# A nanobody against a Sphingomonas VapC toxin, mutation by mutation

An aspartate on a strand, just past the end of a helix, was the landmark of this binding site. Beside it, two helices offered a hydrophobic patch edged with exposed backbone. The target was a VapC family toxin from a type II toxin-antitoxin system of Sphingomonas sp. Nothing was tested at the bench: all structures and outcomes were computed.

Target sequence: MSLLVVDASVVGPLVFEDERSTLTPAIEALIASQDCSTAAHWPLEVANLILMGVRRGRALVADAQQAFELLDGLGLALDTETGTRAWSASYQLASKHRLTLYDAAYLELAKRSSAGLLSLDKRLVEAALSEGVAVPVLP

Starting nanobody: QVQLVESGGALVQPGGSLRLSCAASGFSIRGLKLRWYRQAPGKEREWVAGMIPTLGVTSYEDSVKGRFTISRDDARNTVYLQMNSLKPEDTAVYYCNVVKGQNYWGQGTQVTVSS

Co-folded model of the target and the binder:
């Protein structure tokens, strides 16, 4: 069982009705079965994703409070070094791969932890593969 | 202070059953990701079973599917592992895991399956 870093992109299919897909059960099974971690900014990023989605009239599967309870229950361990890496390795990865710093922080964590990366963001996945970070195969 | 205490481990014959318990204190397990791991002598700790109650998802390692059942009792703040049809290869120290911002582990409980 390897460690898996989870970014914010996987949240949409879990909380918004219009993002449900045939991949959703596979994502849920991976999160349930593996040791999962994420970057320290993940809670802010997902809260903003929900906030902006609701403001734009998107239907949540339930409501915002239930979405936060769901997300709290995913069991993602928060990295304690996200901030200290921001001006060094994460910045270098962001520059190298033309990523936002927020996306690069997930990649930095995966590299530092020798973990795989679970993400639906095509650019982040491409960067991860080029850095030798394993990406789970989804059906 | 967060604490997980496993109990219920014992020596049993092949084909037997055990129910492991993991009592949590210092926080509520309600809605949290709950897992059982095991570690056989000389091996790395391996995942056995997990659940994410808020998603309605349970998952099991292939070798225990159909024999083991993870469950919880929120009122007792306790996680369970029901183990049926036990085999010698199930011999291990079993660990409870709860994730709340970080991983919390119990001390483990020994299960020995031998005739």
């Amino acid at each position: 069982m390897s460690l898996l870093v989870v970014d914010a992109s996987v949240v949409g299919p879990l909380v918004f009705e219009d993002e449900r897909s045939t991949l959703t059960p596979a994502i849920e099974a991976l999160i349930a079965s593996q040791d999962c971690s994420t970057a320290a900014h993940w809670p802010l990023e997902v809260a903003n994703l929900i906030l902006m989605g609701v403001r734009r009239g998107r239907a949540l599967v339930a409501d915002a409070q239930q979405a936060f309870e769901l997300l709290d229950g995913l069991g993602l361990a928060l990295d304690t070094e996200t901030g200290t890496r921001a001006w060094s390795a994460s910045y270098q990865l962001a520059s190298k791969h033309r990523l936002t710093l927020y996306d690069a922080a997930y990649l930095e964590l995966a590299k530092r932890s020798s973990a795989g990366l679970l993400s639906l963001d095509k650019r982040l996945v491409e960067a991860a593969l080029s850095e030798g970070v394993a990406v789970p195969v989804l059906p | 202070q967060v604490q997980l205490v496993e109990s219920g481990g014992a020596l049993v014959q092949p084909g037997g059953s055990l129910r492991l318990s993991c009592a949590a204190s210092g926080f509520s397990i309600r809605g949290l990701k709950l897992r059982w791991y095991r570690q056989a002598p000389g091996k790395e700790r391996e995942w056995v079973a997990g659940m994410i109650p808020t998603l309605g998802v349970t998952s099991y390692e292939d070798s225990v599917k159909g024999r083991f059942t993870i469950s919880r009792d929120d009122a007792r703040n306790t996680v369970y592992l029901q183990m049926n049809s036990l085999k010698p290869e199930d011999t291990a120290v079993y660990y409870c895991n709860v994730v709340k911002g970080q991983n919390y582990w119990g001390q483990g409980t020994q299960v020995t399956v031998s005739s």

Residues are numbered sequentially along each chain, without an antibody numbering scheme. In the starting binder's CDR1, Lys33 hydrogen-bonded to the backbone of target Ile31 and Gln34, while Arg35 formed a salt bridge with the landmark aspartate, target Asp35. From CDR2, Ile52 and Leu55 covered the patch of target Ile31, Ala32, Leu70 and Leu74. In CDR3, Val99 rested on target Gly75 and Gly101 shared a backbone hydrogen bond with target Leu78. The framework took part through Tyr37, bonded to target Asp35, and Trp47, lying against target Met1 and Ser33.

## Asn103→His

The first mutant, Asn103→His in CDR3, was about level with the starting design by the score. Asparagine had only grazed target Ala77, and histidine grazed both Ala77 and Asp35. Neither made a firm interaction, and the starting design was kept.

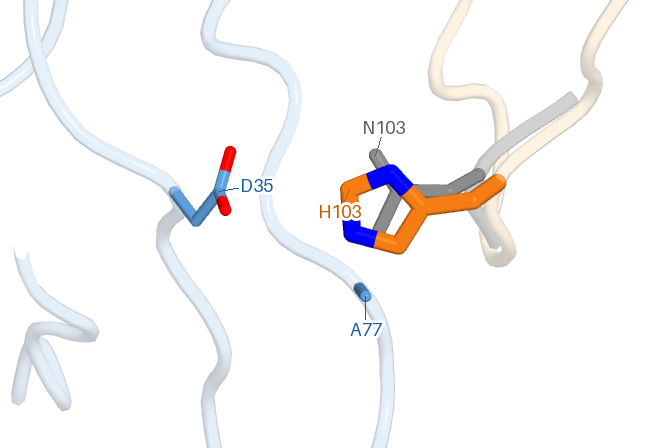
Asn103→His beside target Asp35 and Ala77, with the old side chain in gray, the new one in orange and target residues in blue. The close-ups each come from a single predicted structure, whose polar contacts are dashed; only those that persist from model to model count as bonds in the text.

## Gly50→Ser and Ile52→Phe

Combining Gly50→Ser and Ile52→Phe in CDR2 gave a mutant predicted to bind far more weakly. Ile52 had nestled against target Ile31, Ala32 and Leu74, with Gly50 just reaching Ala32. The mutant could not be placed reliably. Both side chains grew, so crowding was plausible, but neither mutation could be blamed individually.

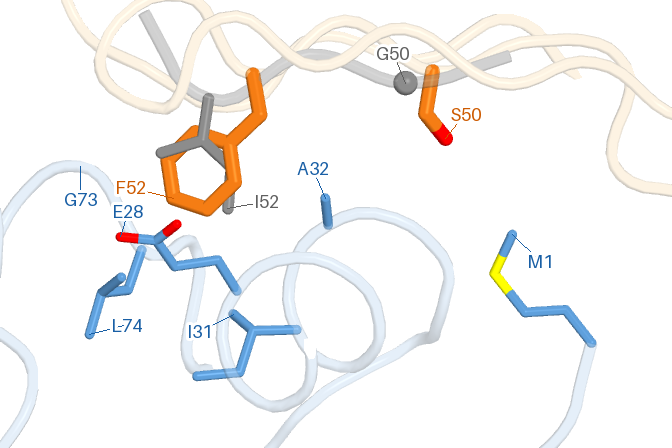
Ile52→Phe and Gly50→Ser with target Ile31, Ala32 and Leu74.

## Thr54→His

Thr54→His in CDR2 left predicted binding essentially unchanged and was not kept. Threonine had touched target Leu70 and hydrogen-bonded to its backbone. Histidine gave up the bond but lay against both Glu69 and Leu70, so its broader surface may have offset the loss.

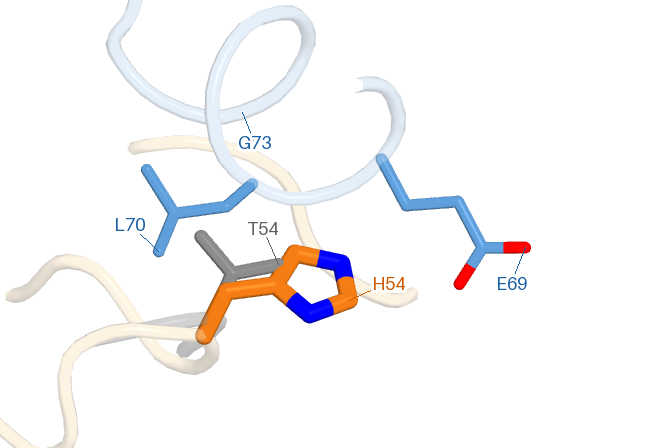
Thr54→His near target Glu69, Leu70 and Gly73.

## Gly101→Ser

With Gly101→Ser in CDR3, the mutant was far superior by the score and became the best design so far. The backbone bond to target Leu78 disappeared, and serine found no lasting partner. Binder Lys33 also lost its backbone bond to target Gly73 and its contact with Leu74, while Arg35 kept its salt bridge but no longer pressed against target Asp35. These losses did not explain the gain.

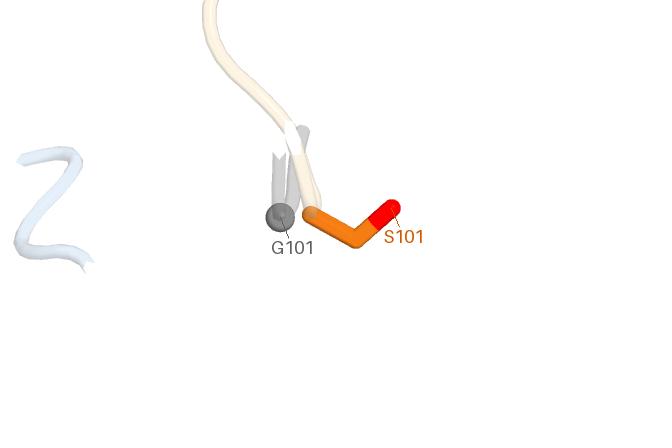
Gly101→Ser, with the old binder laid onto the new pose and no target residue close enough to draw.

## Lys33→Leu and Arg35→Val

Made on the Ser101 design, Lys33→Leu with Arg35→Val was far inferior by the score. The two CDR1 residues had bonded to the backbone of target Ile31 and Gln34 and paired with Asp35. No dependable complex emerged for the mutant. Leucine and valine side chains carry neither charge nor hydrogen-bond donors, which probably suited this polar edge poorly.

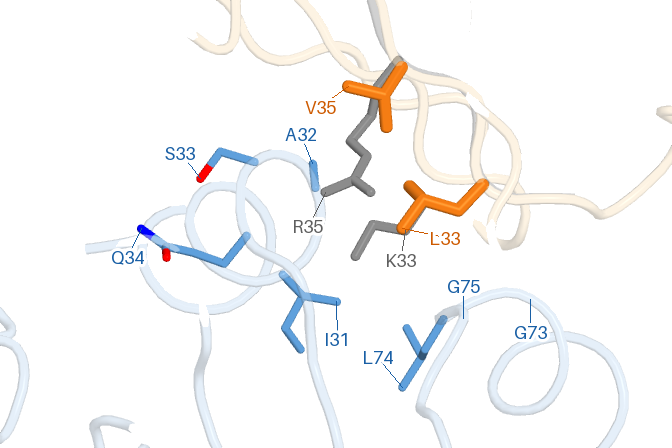
Lys33→Leu and Arg35→Val laid onto the earlier design's pose, near target Ile31, Ala32 and Gln34.

## Leu55→Tyr

The single CDR2 mutation Leu55→Tyr was predicted to weaken binding greatly. Leucine had sat on target Leu70 and Leu74, whereas tyrosine lay against Arg20 and Val61. Binder Thr54 lost its bond to target Leu70, although Ile52 and Pro53 gained contacts with target Glu28 and Gly73, respectively. The ring seemed too bulky for the place leucine had filled.

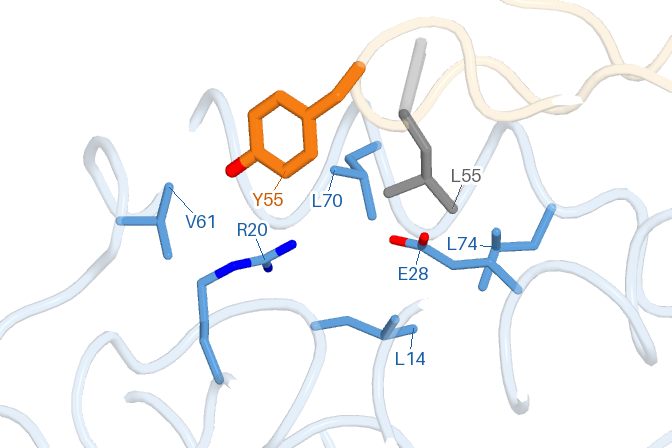
Leu55→Tyr among target Arg20, Val61, Leu70 and Leu74.

## Gly31→Asn and Asn103→His

Gly31→Asn in CDR1, together with Asn103→His, scored far below the best design so far. Both new residues only skimmed the target, Asn31 at Glu69 and Gly73 and His103 at Asp35 and Ala77. Binder Ile52 lost touch with target Leu74, but several starting contacts returned, including the backbone bond from position 101 to target Leu78. The contacts gave no clear reason for so large a drop.

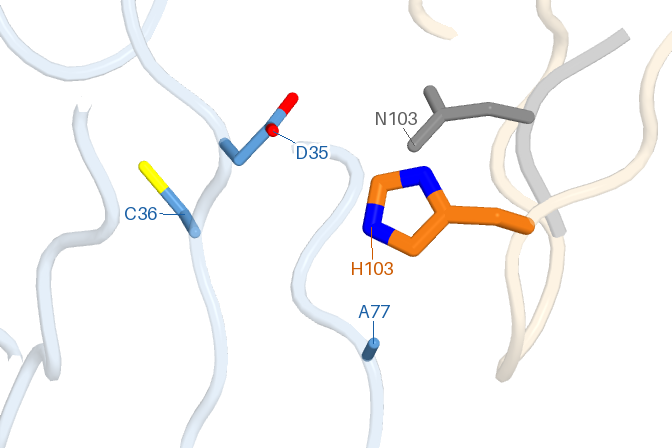
Asn103→His near target Asp35, Cys36 and Ala77.

## Leu55→Tyr and Ser59→Arg

A mutant carrying Leu55→Tyr and Ser59→Arg in CDR2 was predicted to bind much more weakly. Leu55 had covered target Leu70 and Leu74, and Ser59 had met Ala29, but the mutant's position was uncertain. Tyrosine had already been harmful alone, so the result showed only that arginine did not rescue it.

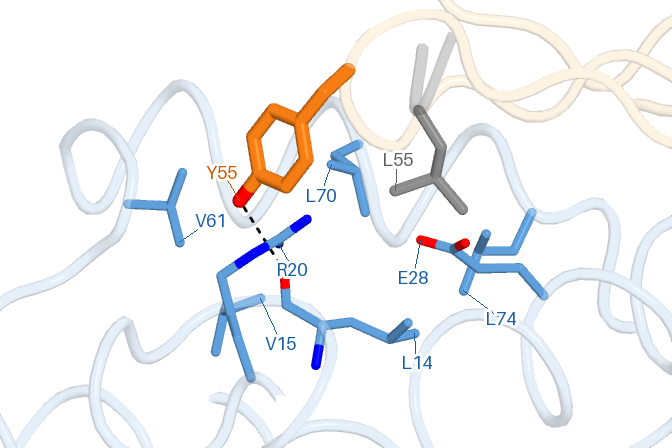
Leu55→Tyr with target Arg20, Glu28, Leu70 and Leu74.

## Lys33→Gln and Val57→Gly

Lys33→Gln plus Val57→Gly proved far inferior by the score. Gln33 bonded to the backbone of target Ala32, Gly73 and Leu74 in place of Ile31 and Gln34, and Gly57 kept little of valine's contact with target Glu28. Binder Arg35 and Trp47 gained bonds to the target backbone, yet Ile52, Thr54 and Leu55 each lost an interaction. New hydrogen bonds apparently could not make up for a loosened CDR2.

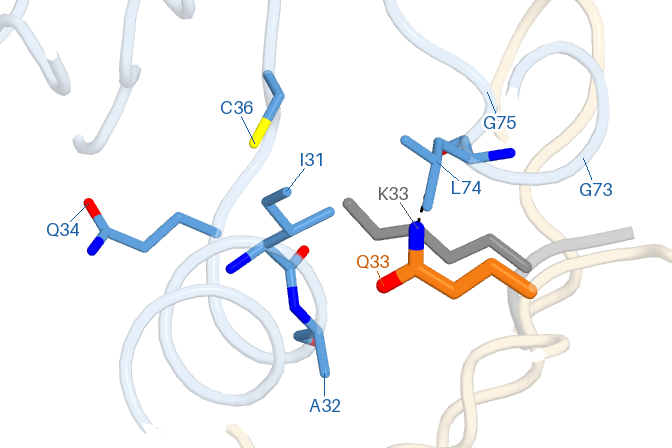
Lys33→Gln near target Ile31, Ala32, Gln34 and Leu74.

## Gly31→Tyr, Lys33→Ala, Ile52→Leu and Ser59→His

Predicted binding fell steeply with Gly31→Tyr, Lys33→Ala, Ile52→Leu and Ser59→His. The old residues had reached both target helices, and the mutant had no trustworthy placement. Alanine could not make lysine's bonds, and leucine may have fitted target Ile31, Ala32 and Leu74 less well than isoleucine, but the effects were inseparable.

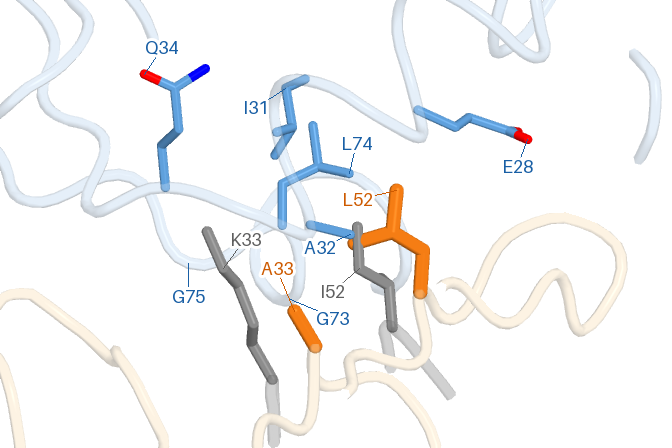
Lys33→Ala and Ile52→Leu with target Ile31, Ala32, Gln34 and Leu74.

## Gly31→Phe, Arg35→Asn, Val99→Phe and Asn103→Ser

Gly31→Phe, Arg35→Asn, Val99→Phe and Asn103→Ser together roughly tied with the best design so far and were not kept. Binder Asn35 lacked arginine's salt bridge and its bond to target Gln34, while Phe31 and Ser103 made little or no contact. However, Phe99 spread from target Gly75 onto Leu76 and Ala77, and binder Tyr37 regained its bond to target Asp35. Those gains may have compensated, or the salt bridge may have mattered less than it appeared to.

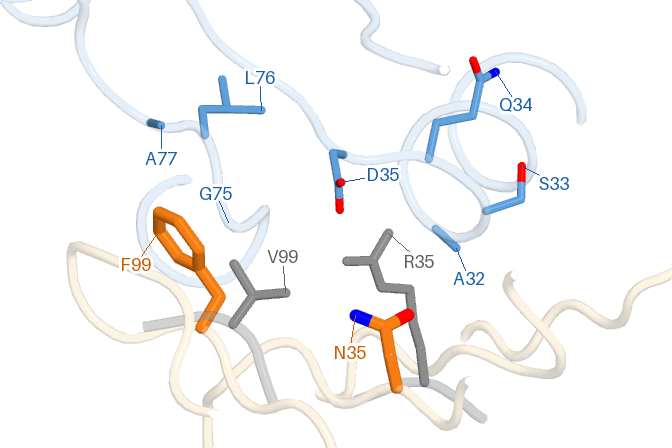
Val99→Phe and Arg35→Asn with target Asp35, Gly75, Leu76 and Ala77.

## Lys33→Leu, Ile52→His, Leu55→Met and Val57→Arg

The mutant with Lys33→Leu, Ile52→His, Leu55→Met and Val57→Arg was predicted to bind far more weakly. It could not be positioned with confidence. Removing lysine's bonds to the target backbone while presenting a polar histidine to target Ile31 and Leu74 was one likely cause, though the other two mutations could have contributed.

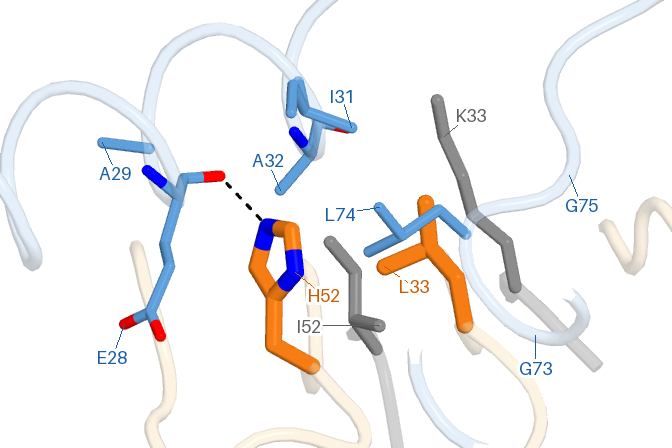
Lys33→Leu and Ile52→His near target Ile31, Ala32 and Leu74.

## Gly31→Asn and Arg35→Lys

By the score, Gly31→Asn with Arg35→Lys was inferior. Lysine preserved both the salt bridge to target Asp35 and the bond to the Gln34 backbone, and asparagine brushed target Gly73 as glycine had. Binder Lys33 and Tyr37 even gained contacts with target Leu74 and Met1, respectively, leaving the decline unexplained.

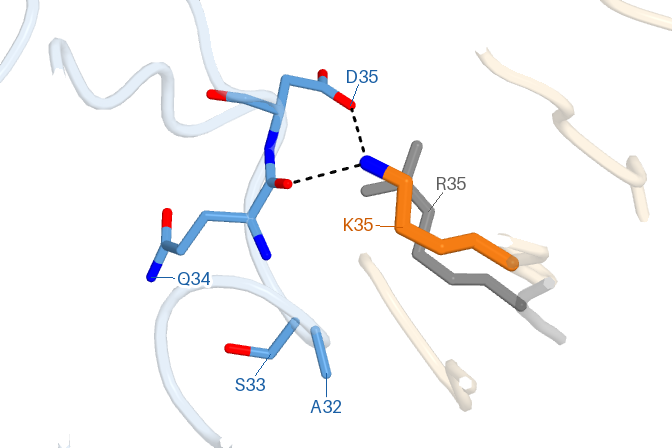
Arg35→Lys beside target Gln34 and Asp35.

## Leu55→Trp

Leu55→Trp alone was far inferior by the score. Where leucine had fitted against target Leu70 and Leu74, tryptophan yielded no reliable complex. Taken with the tyrosine result, this suggested that the spot had no room for a large aromatic ring.

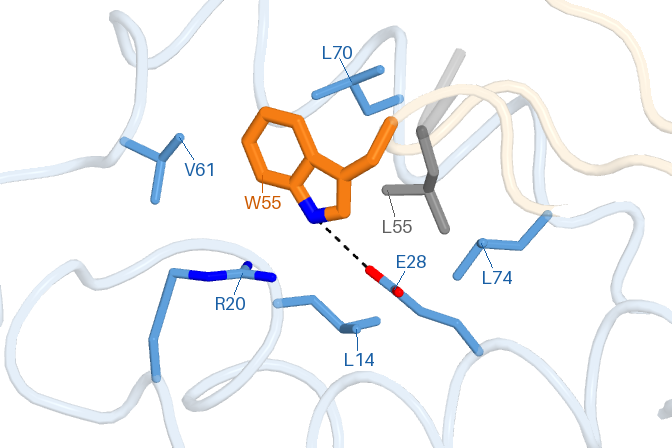
Leu55→Trp among target Arg20, Val61, Leu70 and Leu74.

## Leu32→Ala and Asn103→Gln

Leu32→Ala in CDR1 with Asn103→Gln was predicted to bind more tightly, and both mutations joined Ser101 in the best design so far. Asparagine had scarcely reached target Asp35, but glutamine, one methylene longer, hydrogen-bonded to it. The binder's new Ala32 grazed target Gly73 where leucine had made no stable contact, and Lys33 gained a bond to the backbone of target Leu74. Either mutation could have supplied the benefit.

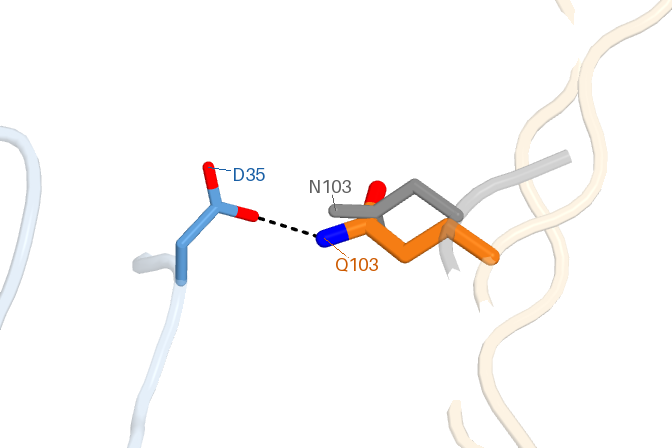
Asn103→Gln beside target Asp35.

## Ser28→Thr and Val99→Ser

Adding Ser28→Thr and Val99→Ser made no appreciable difference to the score, so the best design so far stood. Position 28 in CDR1 had no lasting target contact with either residue. Ser99 touched target Gly75 more lightly than valine had, suggesting that this contact contributed little.

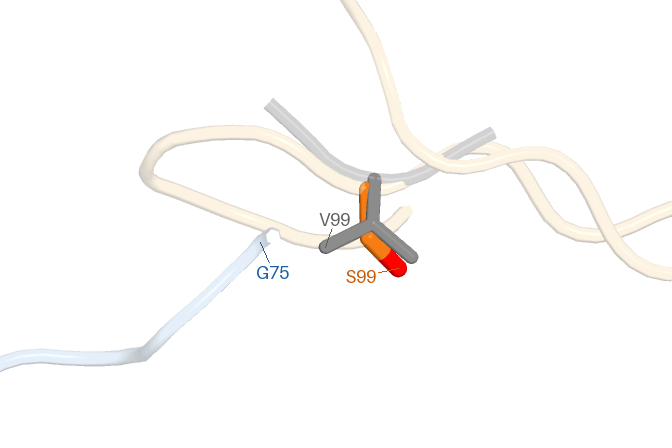
Val99→Ser near target Gly75.

## Ser28→Thr, Ala32→Ser, Val99→Ser and Ser101→Gly

The combination of Ser28→Thr, Ala32→Ser, Val99→Ser and Ser101→Gly was superior by the score, and all four mutations were kept. Ser32, Ser99 and Gly101 only skimmed target Gly73, Gly75 and Ala77, respectively, and binder Lys33 lost its bond to target Leu74, so the contacts did not account for the gain. Comparison with the previous mutant pointed to position 32, position 101 or both, perhaps in concert with the other mutations. Serine at 101, so helpful earlier, was dispensable in this setting.

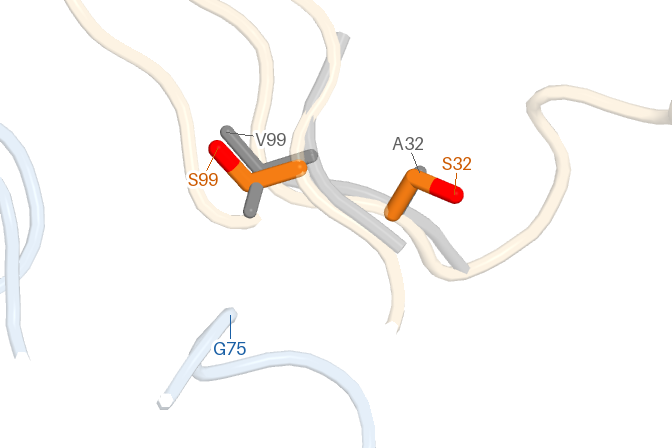
Val99→Ser and Ala32→Ser, with target Gly75.

## The final design

That last mutant was the best overall and was predicted to bind far more tightly than the start, with a confidently modelled interface. Its net mutations were Ser28→Thr, Leu32→Ser, Val99→Ser and Asn103→Gln.

Final sequence: QVQLVESGGALVQPGGSLRLSCAASGFTIRGSKLRWYRQAPGKEREWVAGMIPTLGVTSYEDSVKGRFTISRDDARNTVYLQMNSLKPEDTAVYYCNVSKGQQYWGQGTQVTVSS

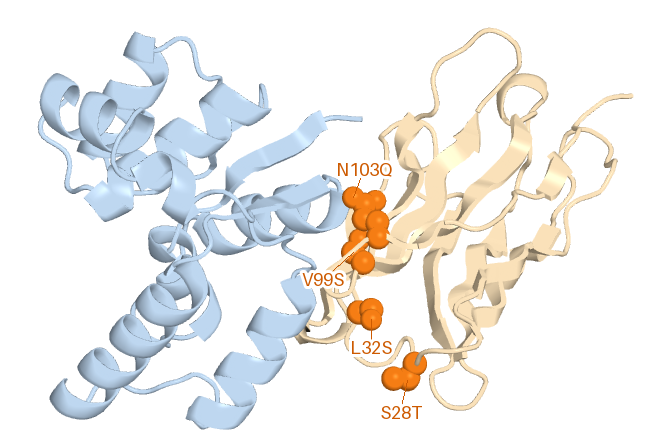
The whole final complex, with the target in pale blue, the binder in pale orange and side chains that differ from the start as orange spheres.

## What this target wants from a binder

The predictions favored medium-sized aliphatic side chains on the patch of target Ile31, Ala32, Leu70 and Leu74. The evidence was cleanest for binder Leu55, where tyrosine and tryptophan each did great harm alone. Binder Ile52 shared that patch, and Lys33 supplied a long hydrogen-bond donor for the backbone at the helix end. Every mutant that replaced either fared far worse, although neither was changed in isolation.

Around target Asp35, the favored design used donors with enough reach, binder Arg35 and Gln103, though one combination lost the arginine without a net cost. Binder Val57 and Ser59 rested on target Glu28 and Ala29, and framework Tyr37, Trp47 and Trp105 covered target Met1 and Ser33. Binder positions 54 and 99 tolerated other side chains, while the best designs had small residues at 32 and 101, with the choice apparently depending on context.

The predictions argued against large rings at binder position 55 and, less directly, against aromatic or polar residues at 52, removing Lys33, and asparagine at 31. They did not reward extra hydrogen bonds that came with a looser fit of CDR2 on the hydrophobic patch.